# Residue replacements in an antibody Fv against a protein adenylyltransferase

The target is a protein adenylyltransferase from Methanobacteriaceae.

Target sequence: MQVLDLIKEHEQEIKDKYSVTKIGVFGSYARGEEKESSDVDVLVEFDEATYHNFIELIFFLEKLLDKKVDLVTTTGLSPYMKPTVEKEVLWCE

Starting Fv, numbered sequentially along each chain: VH: EVQLVQSGAEVKKPGSSVKVSCKASGGSLRDTFISWVRQAPGQGLEWMGVIGPALGFINYAQKFQGRVTITADESTSTAYMELSSLRSEDTAVYYCARELRFTHSFDYWGQGTLVTVSS VL: NFMLTQPHSVSESPGKTVTISCTRSSGSIGDELVQWYQQRPGSAPTTVIYENDKRPSGVPDRFSGSIDSSSNSASLTISGLKTEDEADYYCQSFDVSADDLVFGGGTKLTVL

Modelled complex:
Amino acid sequence: MQVLDLIKEHEQEIKDKYSVTKIGVFGSYARGEEKESSDVDVLVEFDEATYHNFIELIFFLEKLLDKKVDLVTTTGLSPYMKPTVEKEVLWCE
Amino acid sequence: EVQLVQSGAEVKKPGSSVKVSCKASGGSLRDTFISWVRQAPGQGLEWMGVIGPALGFINYAQKFQGRVTITADESTSTAYMELSSLRSEDTAVYYCARELRFTHSFDYWGQGTLVTVSS
Amino acid sequence: NFMLTQPHSVSESPGKTVTISCTRSSGSIGDELVQWYQQRPGSAPTTVIYENDKRPSGVPDRFSGSIDSSSNSASLTISGLKTEDEADYYCQSFDVSADDLVFGGGTKLTVL
Repeated sequence: MQVLDLIKEHEQEIKDKYSVTKIGVFGSYARGEEKESSDVDVLVEFDEATYHNFIELIFFLEKLLDKKVDLVTTTGLSPYMKPTVEKEVLWCE
Repeated sequence: EVQLVQSGAEVKKPGSSVKVSCKASGGSLRDTFISWVRQAPGQGLEWMGVIGPALGFINYAQKFQGRVTITADESTSTAYMELSSLRSEDTAVYYCARELRFTHSFDYWGQGTLVTVSS
Repeated sequence: NFMLTQPHSVSESPGKTVTISCTRSSGSIGDELVQWYQQRPGSAPTTVIYENDKRPSGVPDRFSGSIDSSSNSASLTISGLKTEDEADYYCQSFDVSADDLVFGGGTKLTVL
């Protein structure tokens, strides 16, 4: 999975710059069902989330992946989606 | 076309709380931020905080930290702002506004909700 | 933390051009993008400029925005003034250190 490998290569930078504790991919890219036009679903956990860091992380990932990124926090998963996403998410660690 | 429709005007006593609603129609809350901005009579605009309901993100302006709570119900496309421990200086028109991703700009504003705090 | 300072009021005749300034007190005006809002009496604000110099759809091209690094300011310029342009105007940027949005104090434009 090329998307996950790119994120892994920059994982320490992401953690240091944006106060990220965990980052992973879910959705179609995690299932291997993606199309060229598919948005990349990224699951993130922040140590302390800021408005600046949330937006700058999206910007960084979109530049890195050359794709649209849907960034979702672990606390933002709906109760109905959480079990499915937690089973399929591919964490960088 | 997106419209943001807010709840009606309220009169409150000092020390109480107010909860203002903002319902989006003609669009969704997906991939959007909703900010709350207030304006005291004859004064300028003041940002209070932001929610990205489908993104799981909330942030509050430092001035309001501890007194403001912003929530959303994506199933009804409605955002809420609750301000507690009201004082007379909280008398203002409270606006919700849709914030574009990555731009910090507002493309749609609610009509405003006047909250009057008086003894 | 920085402030955005605007003149309290400006006035000009119909058909003329007016410029409203927005000066950043510390750090560089170019560090973050600047937006401009128009607010007519009794109405909610509407966006006339975003990302320094872009116009939303439906905003006439006589509204323009610019950045001047030397004066550390943004400017809203309205040419061909019309009486309907009489309103309050606010600039807005982002303060990274405070992690929040900052509005200027507002400028009342009178068209005489």

All structures here are predicted, and the binding outcomes are computed from them rather than measured.

## VH Leu55 to Gln

VH Leu55, in CDR-H2, rests against target Phe54 and shares a backbone hydrogen bond with target Thr73. Versus the starting design, the Gln mutant is predicted to be the stronger binder and is carried forward. Gln keeps both contacts and adds a hydrogen bond to Thr73, which may explain the gain. VH Glu99 and His104 also gain packing against target Tyr51 and Ile55, respectively.

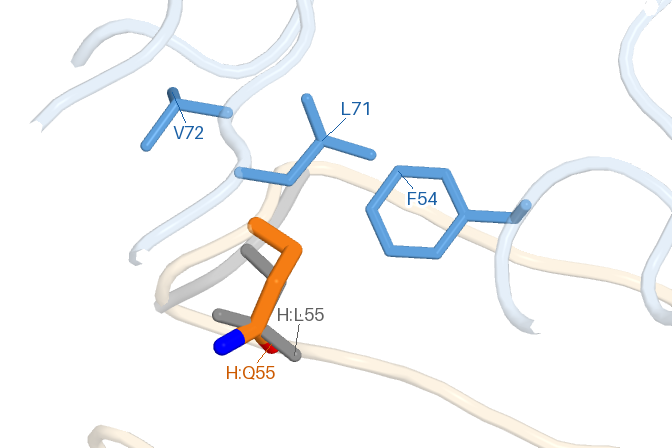
VH Leu55 (gray) to Gln (orange), with target Phe54, Leu71 and Val72 in blue. Here and below, any dashes link polar atoms that lie close in one sampled model; the discussion ignores those that don't recur across predictions.

## VH Phe57 to Leu

VH Phe57, in CDR-H2, lies against target Thr50, Tyr51 and Phe54. For its replacement by Leu, the computed binding verdict is unfavorable. Leu misses Thr50, and framework VH Trp47 loses Tyr51, suggesting that this patch needs the broader ring.

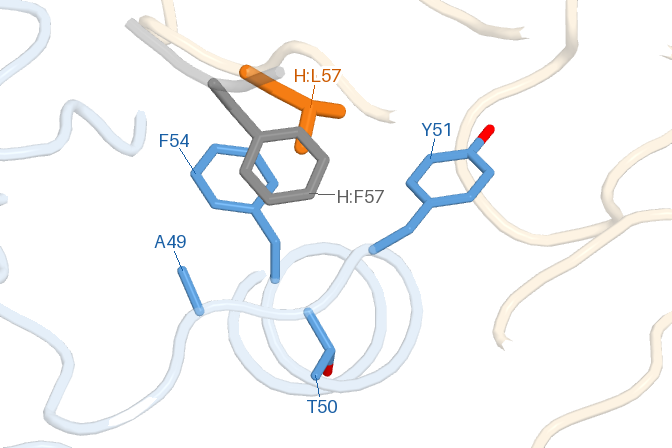
VH Phe57 to Leu, with target Ala49, Thr50, Tyr51 and Phe54.

## VH Ala54 to Gly and VH Phe57 to Leu

This mutant pairs VH Phe57 to Leu with VH Ala54 to Gly, at a position that grazes target Val72. Modelling suggests poorer binding than for the best design so far. Gly still grazes Val72 while Leu again misses Thr50, so the lost ring is the likelier cause.

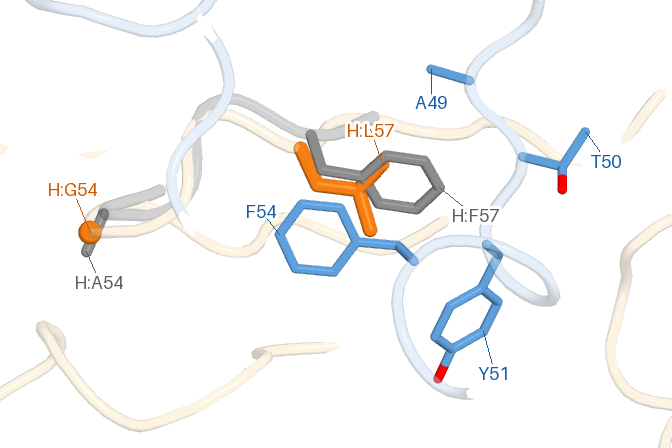
VH Phe57 to Leu and Ala54 to Gly, with target Thr50, Tyr51 and Phe54.

## VH Ser35 to Leu and VL Phe94 to Leu

VH Ser35 (CDR-H1) brushes target Tyr51, and VL Phe94 (CDR-L3) contacts target Tyr51 and His52. Versus the best design so far, the double Leu mutant is predicted to be the weaker binder. VH Leu35 makes no lasting contact, VL Leu94 keeps only His52, and VH Trp47, Glu99 and His104 lose packing against Tyr51. VL Glu32 also nears the like-charged target Glu56. A disrupted pocket around Tyr51 is plausible, though neither replacement can be singled out.

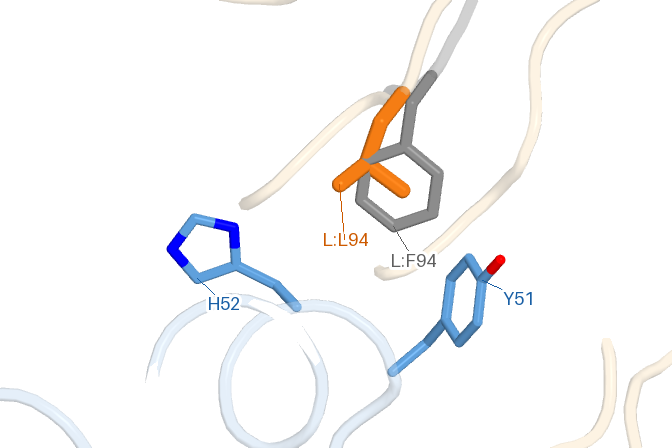
VL Phe94 to Leu, with target Tyr51 and His52.

## VH Phe33 to Leu and VH Phe102 to Leu

VH Phe33 (CDR-H1) touches target Phe54 and Ile55, and VH Phe102 (CDR-H3) touches target Ile58. With Leu at both, the computed verdict is favorable, and the pair is kept. Leu33 retains only Phe54, while Leu102 covers Ile55 and Ile58. Smaller aliphatic side chains may fit this hydrophobic helix face better, but their separate contributions are unknown.

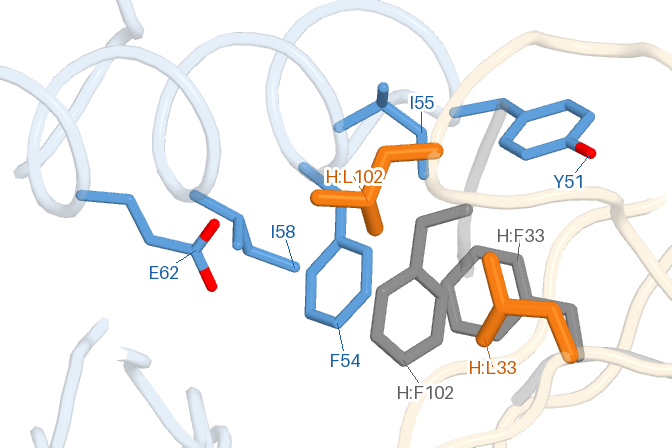
VH Phe33 and Phe102 to Leu, with target Phe54, Ile55 and Ile58.

## VH Phe57 to Leu, with Leu33 and Leu102 present

In the updated design, VH Phe57 still spans target Thr50, Tyr51 and Phe54. Modelling Leu here suggests much poorer binding. Thr50 contact is lost, as is the hydrogen bond from VH Gly56 to target Thr73, and VH Leu33 and Leu102 release target Phe54 and Ile55, respectively. The ring appears to steady the wider interface.

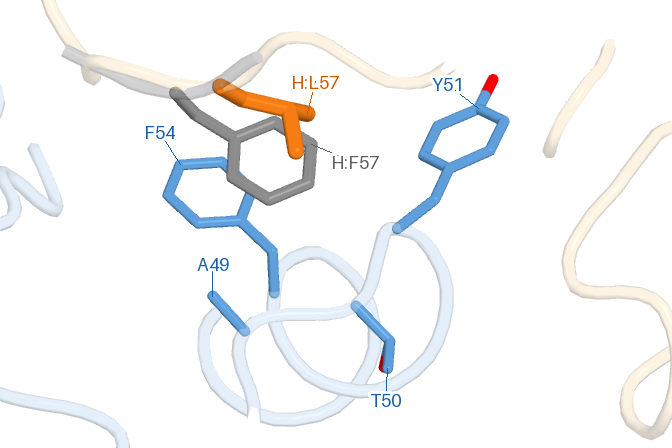
VH Phe57 to Leu, with target Ala49, Thr50, Tyr51 and Phe54.

## VH Gly56 to Ser

VH Gly56, in CDR-H2, hydrogen-bonds through its backbone to target Thr73. Versus the best design so far, the Ser mutant is predicted to bind far more weakly. Ser keeps the bond and touches target Phe54 and Thr73, but VH Leu33 and Gln55 lose Phe54, and Gln55 also loses target Leu71. Even a small side chain seems to displace its neighbors.

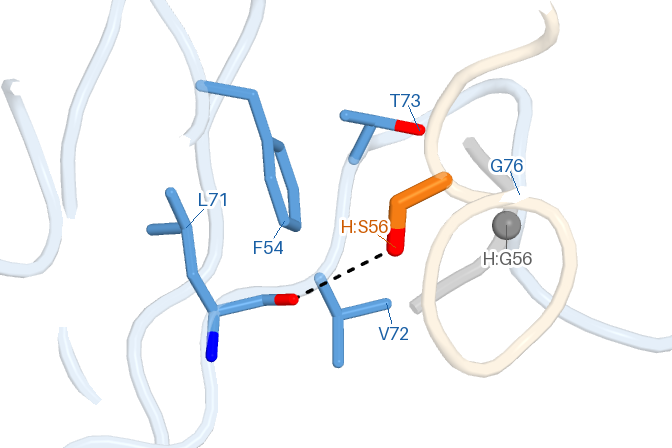
VH Gly56 to Ser, with target Phe54, Leu71 and Thr73.

## VH Thr103 to Ser

VH Thr103, in CDR-H3, has no consistent contact with the target. For Ser, the computed verdict is unfavorable. Ser has none either, so the contacts do not explain the result.

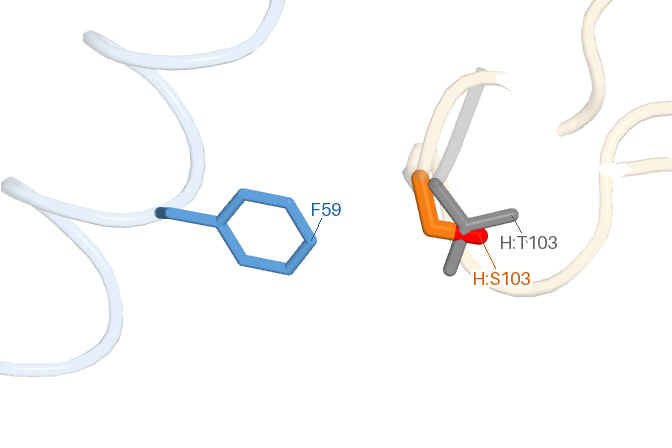
VH Thr103 to Ser, with target Phe59.

## VH Asp31 to Asn and VH Ser105 to Ala

VH Asp31 (CDR-H1) sits near the like-charged target Asp70, while VH Ser105 (CDR-H3) makes no lasting contact. Modelling Asn and Ala at these positions suggests essentially unchanged binding, and neither is kept. Asn31 only skims Asp70, Ala105 gains no contact, and VH Gln55 loses target Leu71. Any relief of repulsion appears small or offset.

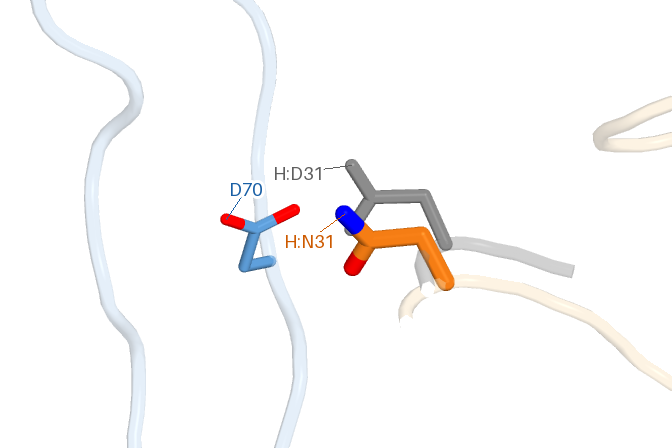
VH Asp31 to Asn, with target Asp70.

## VH His104 to Thr

VH His104, in CDR-H3, contacts target Tyr51 and Ile55. Versus the best design so far, the Thr mutant is predicted to bind about equally well, so His stays. The shorter Thr reaches only Tyr51, but VH Leu33 gains contact with that tyrosine, perhaps compensating.

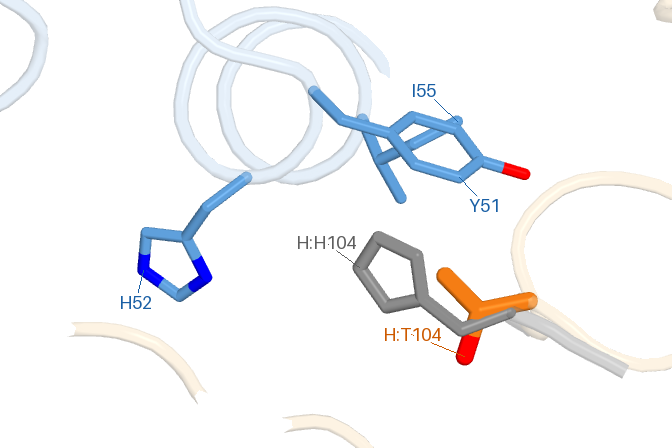
VH His104 to Thr, with target Tyr51, His52 and Ile55.

## VL Leu101 to Tyr

VL Leu101, in CDR-L3, sits against target Tyr51. For its replacement by Tyr, the computed verdict is unfavorable. The contact persists and gives no clear explanation, although a bulkier, more polar ring may fit less well.

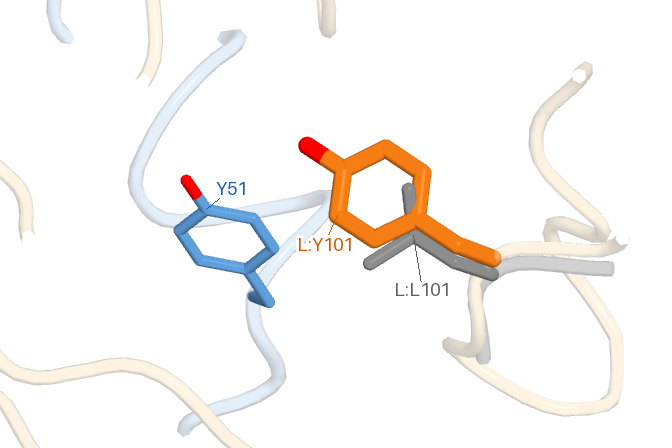
VL Leu101 to Tyr, with target Tyr51.

## VL Asp99 to Gln

VL Asp99, in CDR-L3, touches target Thr50 and Tyr51 and hydrogen-bonds to the backbone of target Tyr51 and His52. Modelling Gln suggests much poorer binding. The mutant cannot be placed reliably on the target, so its contacts are unknown. Asp probably caps the exposed amides at the start of the target helix, a role less suited to a longer, neutral side chain.

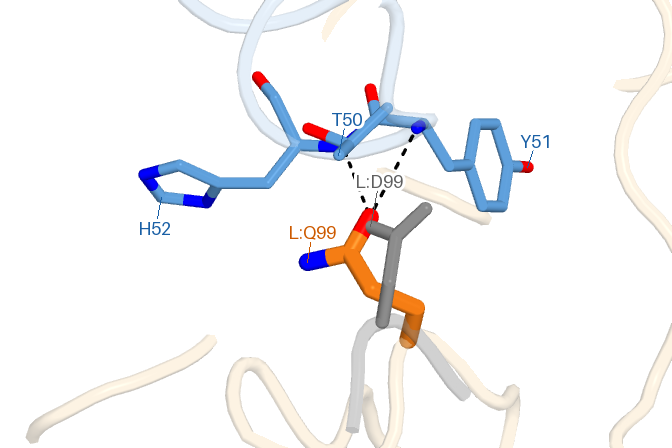
VL Asp99 to Gln, with target Thr50, Tyr51 and His52.

## VH Gly56 to Tyr

Tyr replaces VH Gly56, whose backbone bonds to target Thr73. Versus the best design so far, this mutant is predicted to be a far weaker binder. No dependable bound arrangement emerges. Taken with the Ser result, this suggests that the loop needs glycine's small size or backbone freedom.

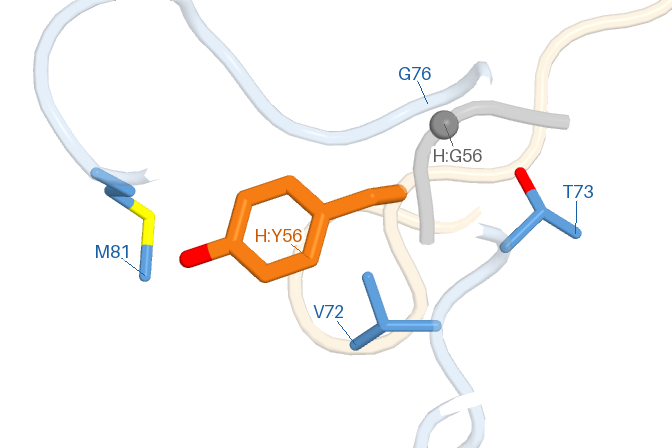
VH Gly56 to Tyr, with target Val72, Thr73, Gly76 and Met81.

## VH His104 to Leu

Leu replaces VH His104, which lies against target Tyr51 and Ile55. The computed binding verdict is favorable, and the replacement is carried forward. Leu keeps both contacts, although VH Gln55 loses target Leu71. It probably suits this hydrophobic patch because it is less polar than His and, unlike Thr, reaches Ile55.

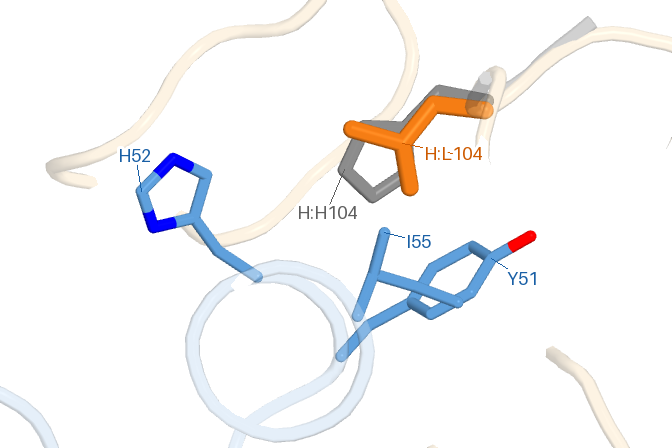
VH His104 to Leu, with target Tyr51, His52 and Ile55.

## VH Phe57 to Leu, with Leu104 present

VH Phe57 now covers target Ala49 as well as Thr50, Tyr51 and Phe54. Modelling Leu suggests much poorer binding. Leu reaches neither Ala49 nor Thr50, and VH Leu33 loses Phe54, again pointing to a need for the ring's breadth.

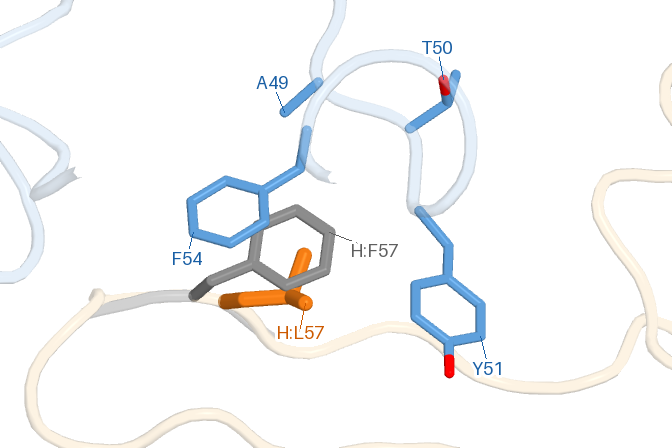
VH Phe57 to Leu, with target Ala49, Thr50, Tyr51 and Phe54.

## VL Asp99 to Ser

Ser replaces VL Asp99, which bonds to the backbone of target Tyr51 and His52. Versus the best design so far, the mutant is predicted to bind far more weakly. Ser touches only target Thr50 and makes neither bond, and VH Glu99 loses its hydrogen bond to Tyr51. New contacts, including a bond from VH Asn59 to the Tyr51 backbone, apparently cannot compensate. As with Gln, both length and charge may matter.

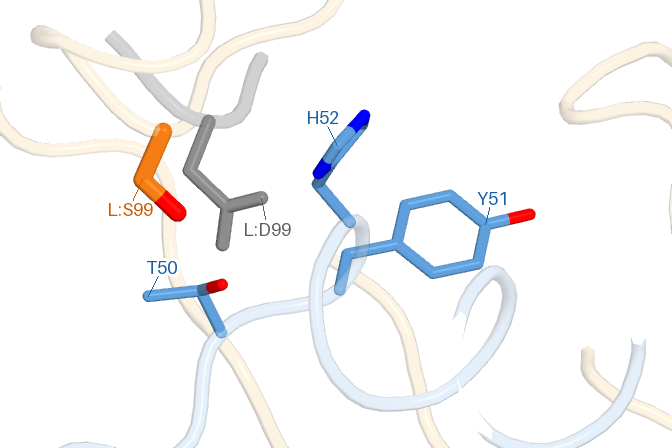
VL Asp99 to Ser, with target Thr50, Tyr51 and His52.

## VH Leu102 to Tyr

VH Leu102 now nestles against target Ile55, Ile58 and Phe59. For Tyr, the computed verdict is unfavorable. Tyr misses Phe59, VH Asp31 loses a salt bridge to target Lys68, and VH Glu99 loses packing against target Tyr51. A compact aliphatic side chain probably fits this surface better.

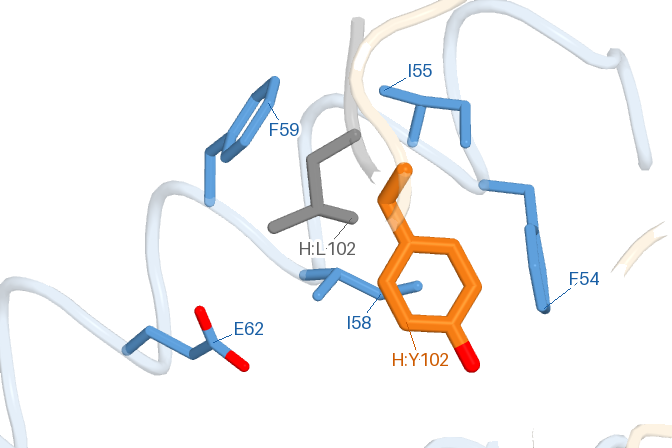
VH Leu102 to Tyr, with target Ile55, Ile58 and Phe59.

## VH Ala54 to Gly

VH Ala54, in CDR-H2, makes glancing contact with target Val72. Modelling Gly alone suggests essentially unchanged binding, and Ala stays. The contact remains marginal, so the methyl group appears to matter little, as does the salt bridge from VH Asp31 to target Lys68, which is lost.

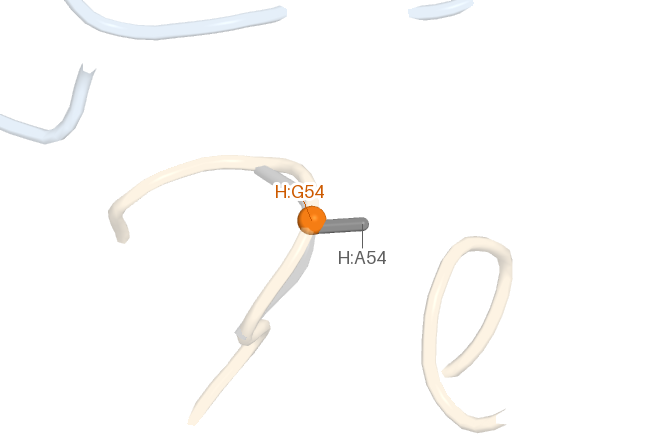
VH Ala54 to Gly, with no target residue close enough to be drawn.

## The resulting design and what the target favors

The best design overall carries VH Phe33 to Leu, Leu55 to Gln, Phe102 to Leu and His104 to Leu, with VL unchanged. It is predicted to bind far better than the starting Fv, and its interface is modelled with confidence.

Final Fv: VH: EVQLVQSGAEVKKPGSSVKVSCKASGGSLRDTLISWVRQAPGQGLEWMGVIGPAQGFINYAQKFQGRVTITADESTSTAYMELSSLRSEDTAVYYCARELRLTLSFDYWGQGTLVTVSS VL: NFMLTQPHSVSESPGKTVTISCTRSSGSIGDELVQWYQQRPGSAPTTVIYENDKRPSGVPDRFSGSIDSSSNSASLTISGLKTEDEADYYCQSFDVSADDLVFGGGTKLTVL

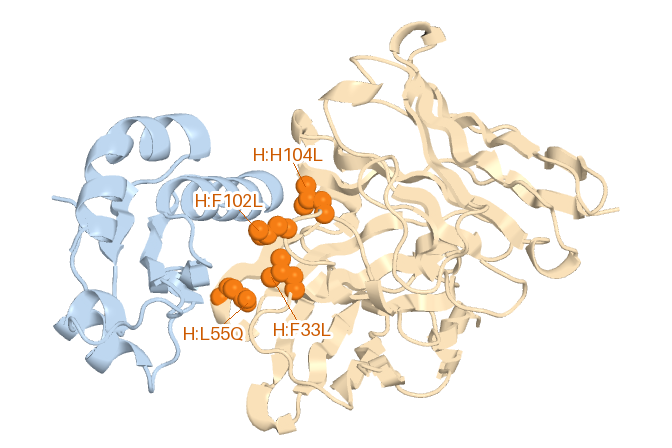
The final complex, with the target pale blue, the Fv pale orange and the replaced side chains as orange spheres.

The predictions favor enclosing target Tyr51 with VH Trp47, Val50, Phe57 and Leu104 and VL Phe94 and Leu101, with a hydrogen bond from VH Glu99. They strongly favor a broad aromatic ring at VH 57 and the short carboxylate of VL Asp99 at the start of the target helix. Along the hydrophobic face formed by target Phe54, Ile55, Ile58 and Phe59, they prefer Leu at VH 104 and, as a pair, at VH 33 and 102, with VH Arg101 bridging to target Glu62 nearby. Beside target Thr73, they favor the hydrogen-bonding VH Gln55 and Gly56.

The largest predicted penalties come from adding a side chain at VH 56, shrinking VH Phe57 to Leu or replacing VL Asp99. The predictions also disfavor Tyr at VH 102 or VL 101, Ser at VH 103, and Leu at VH 35 and VL 94 together.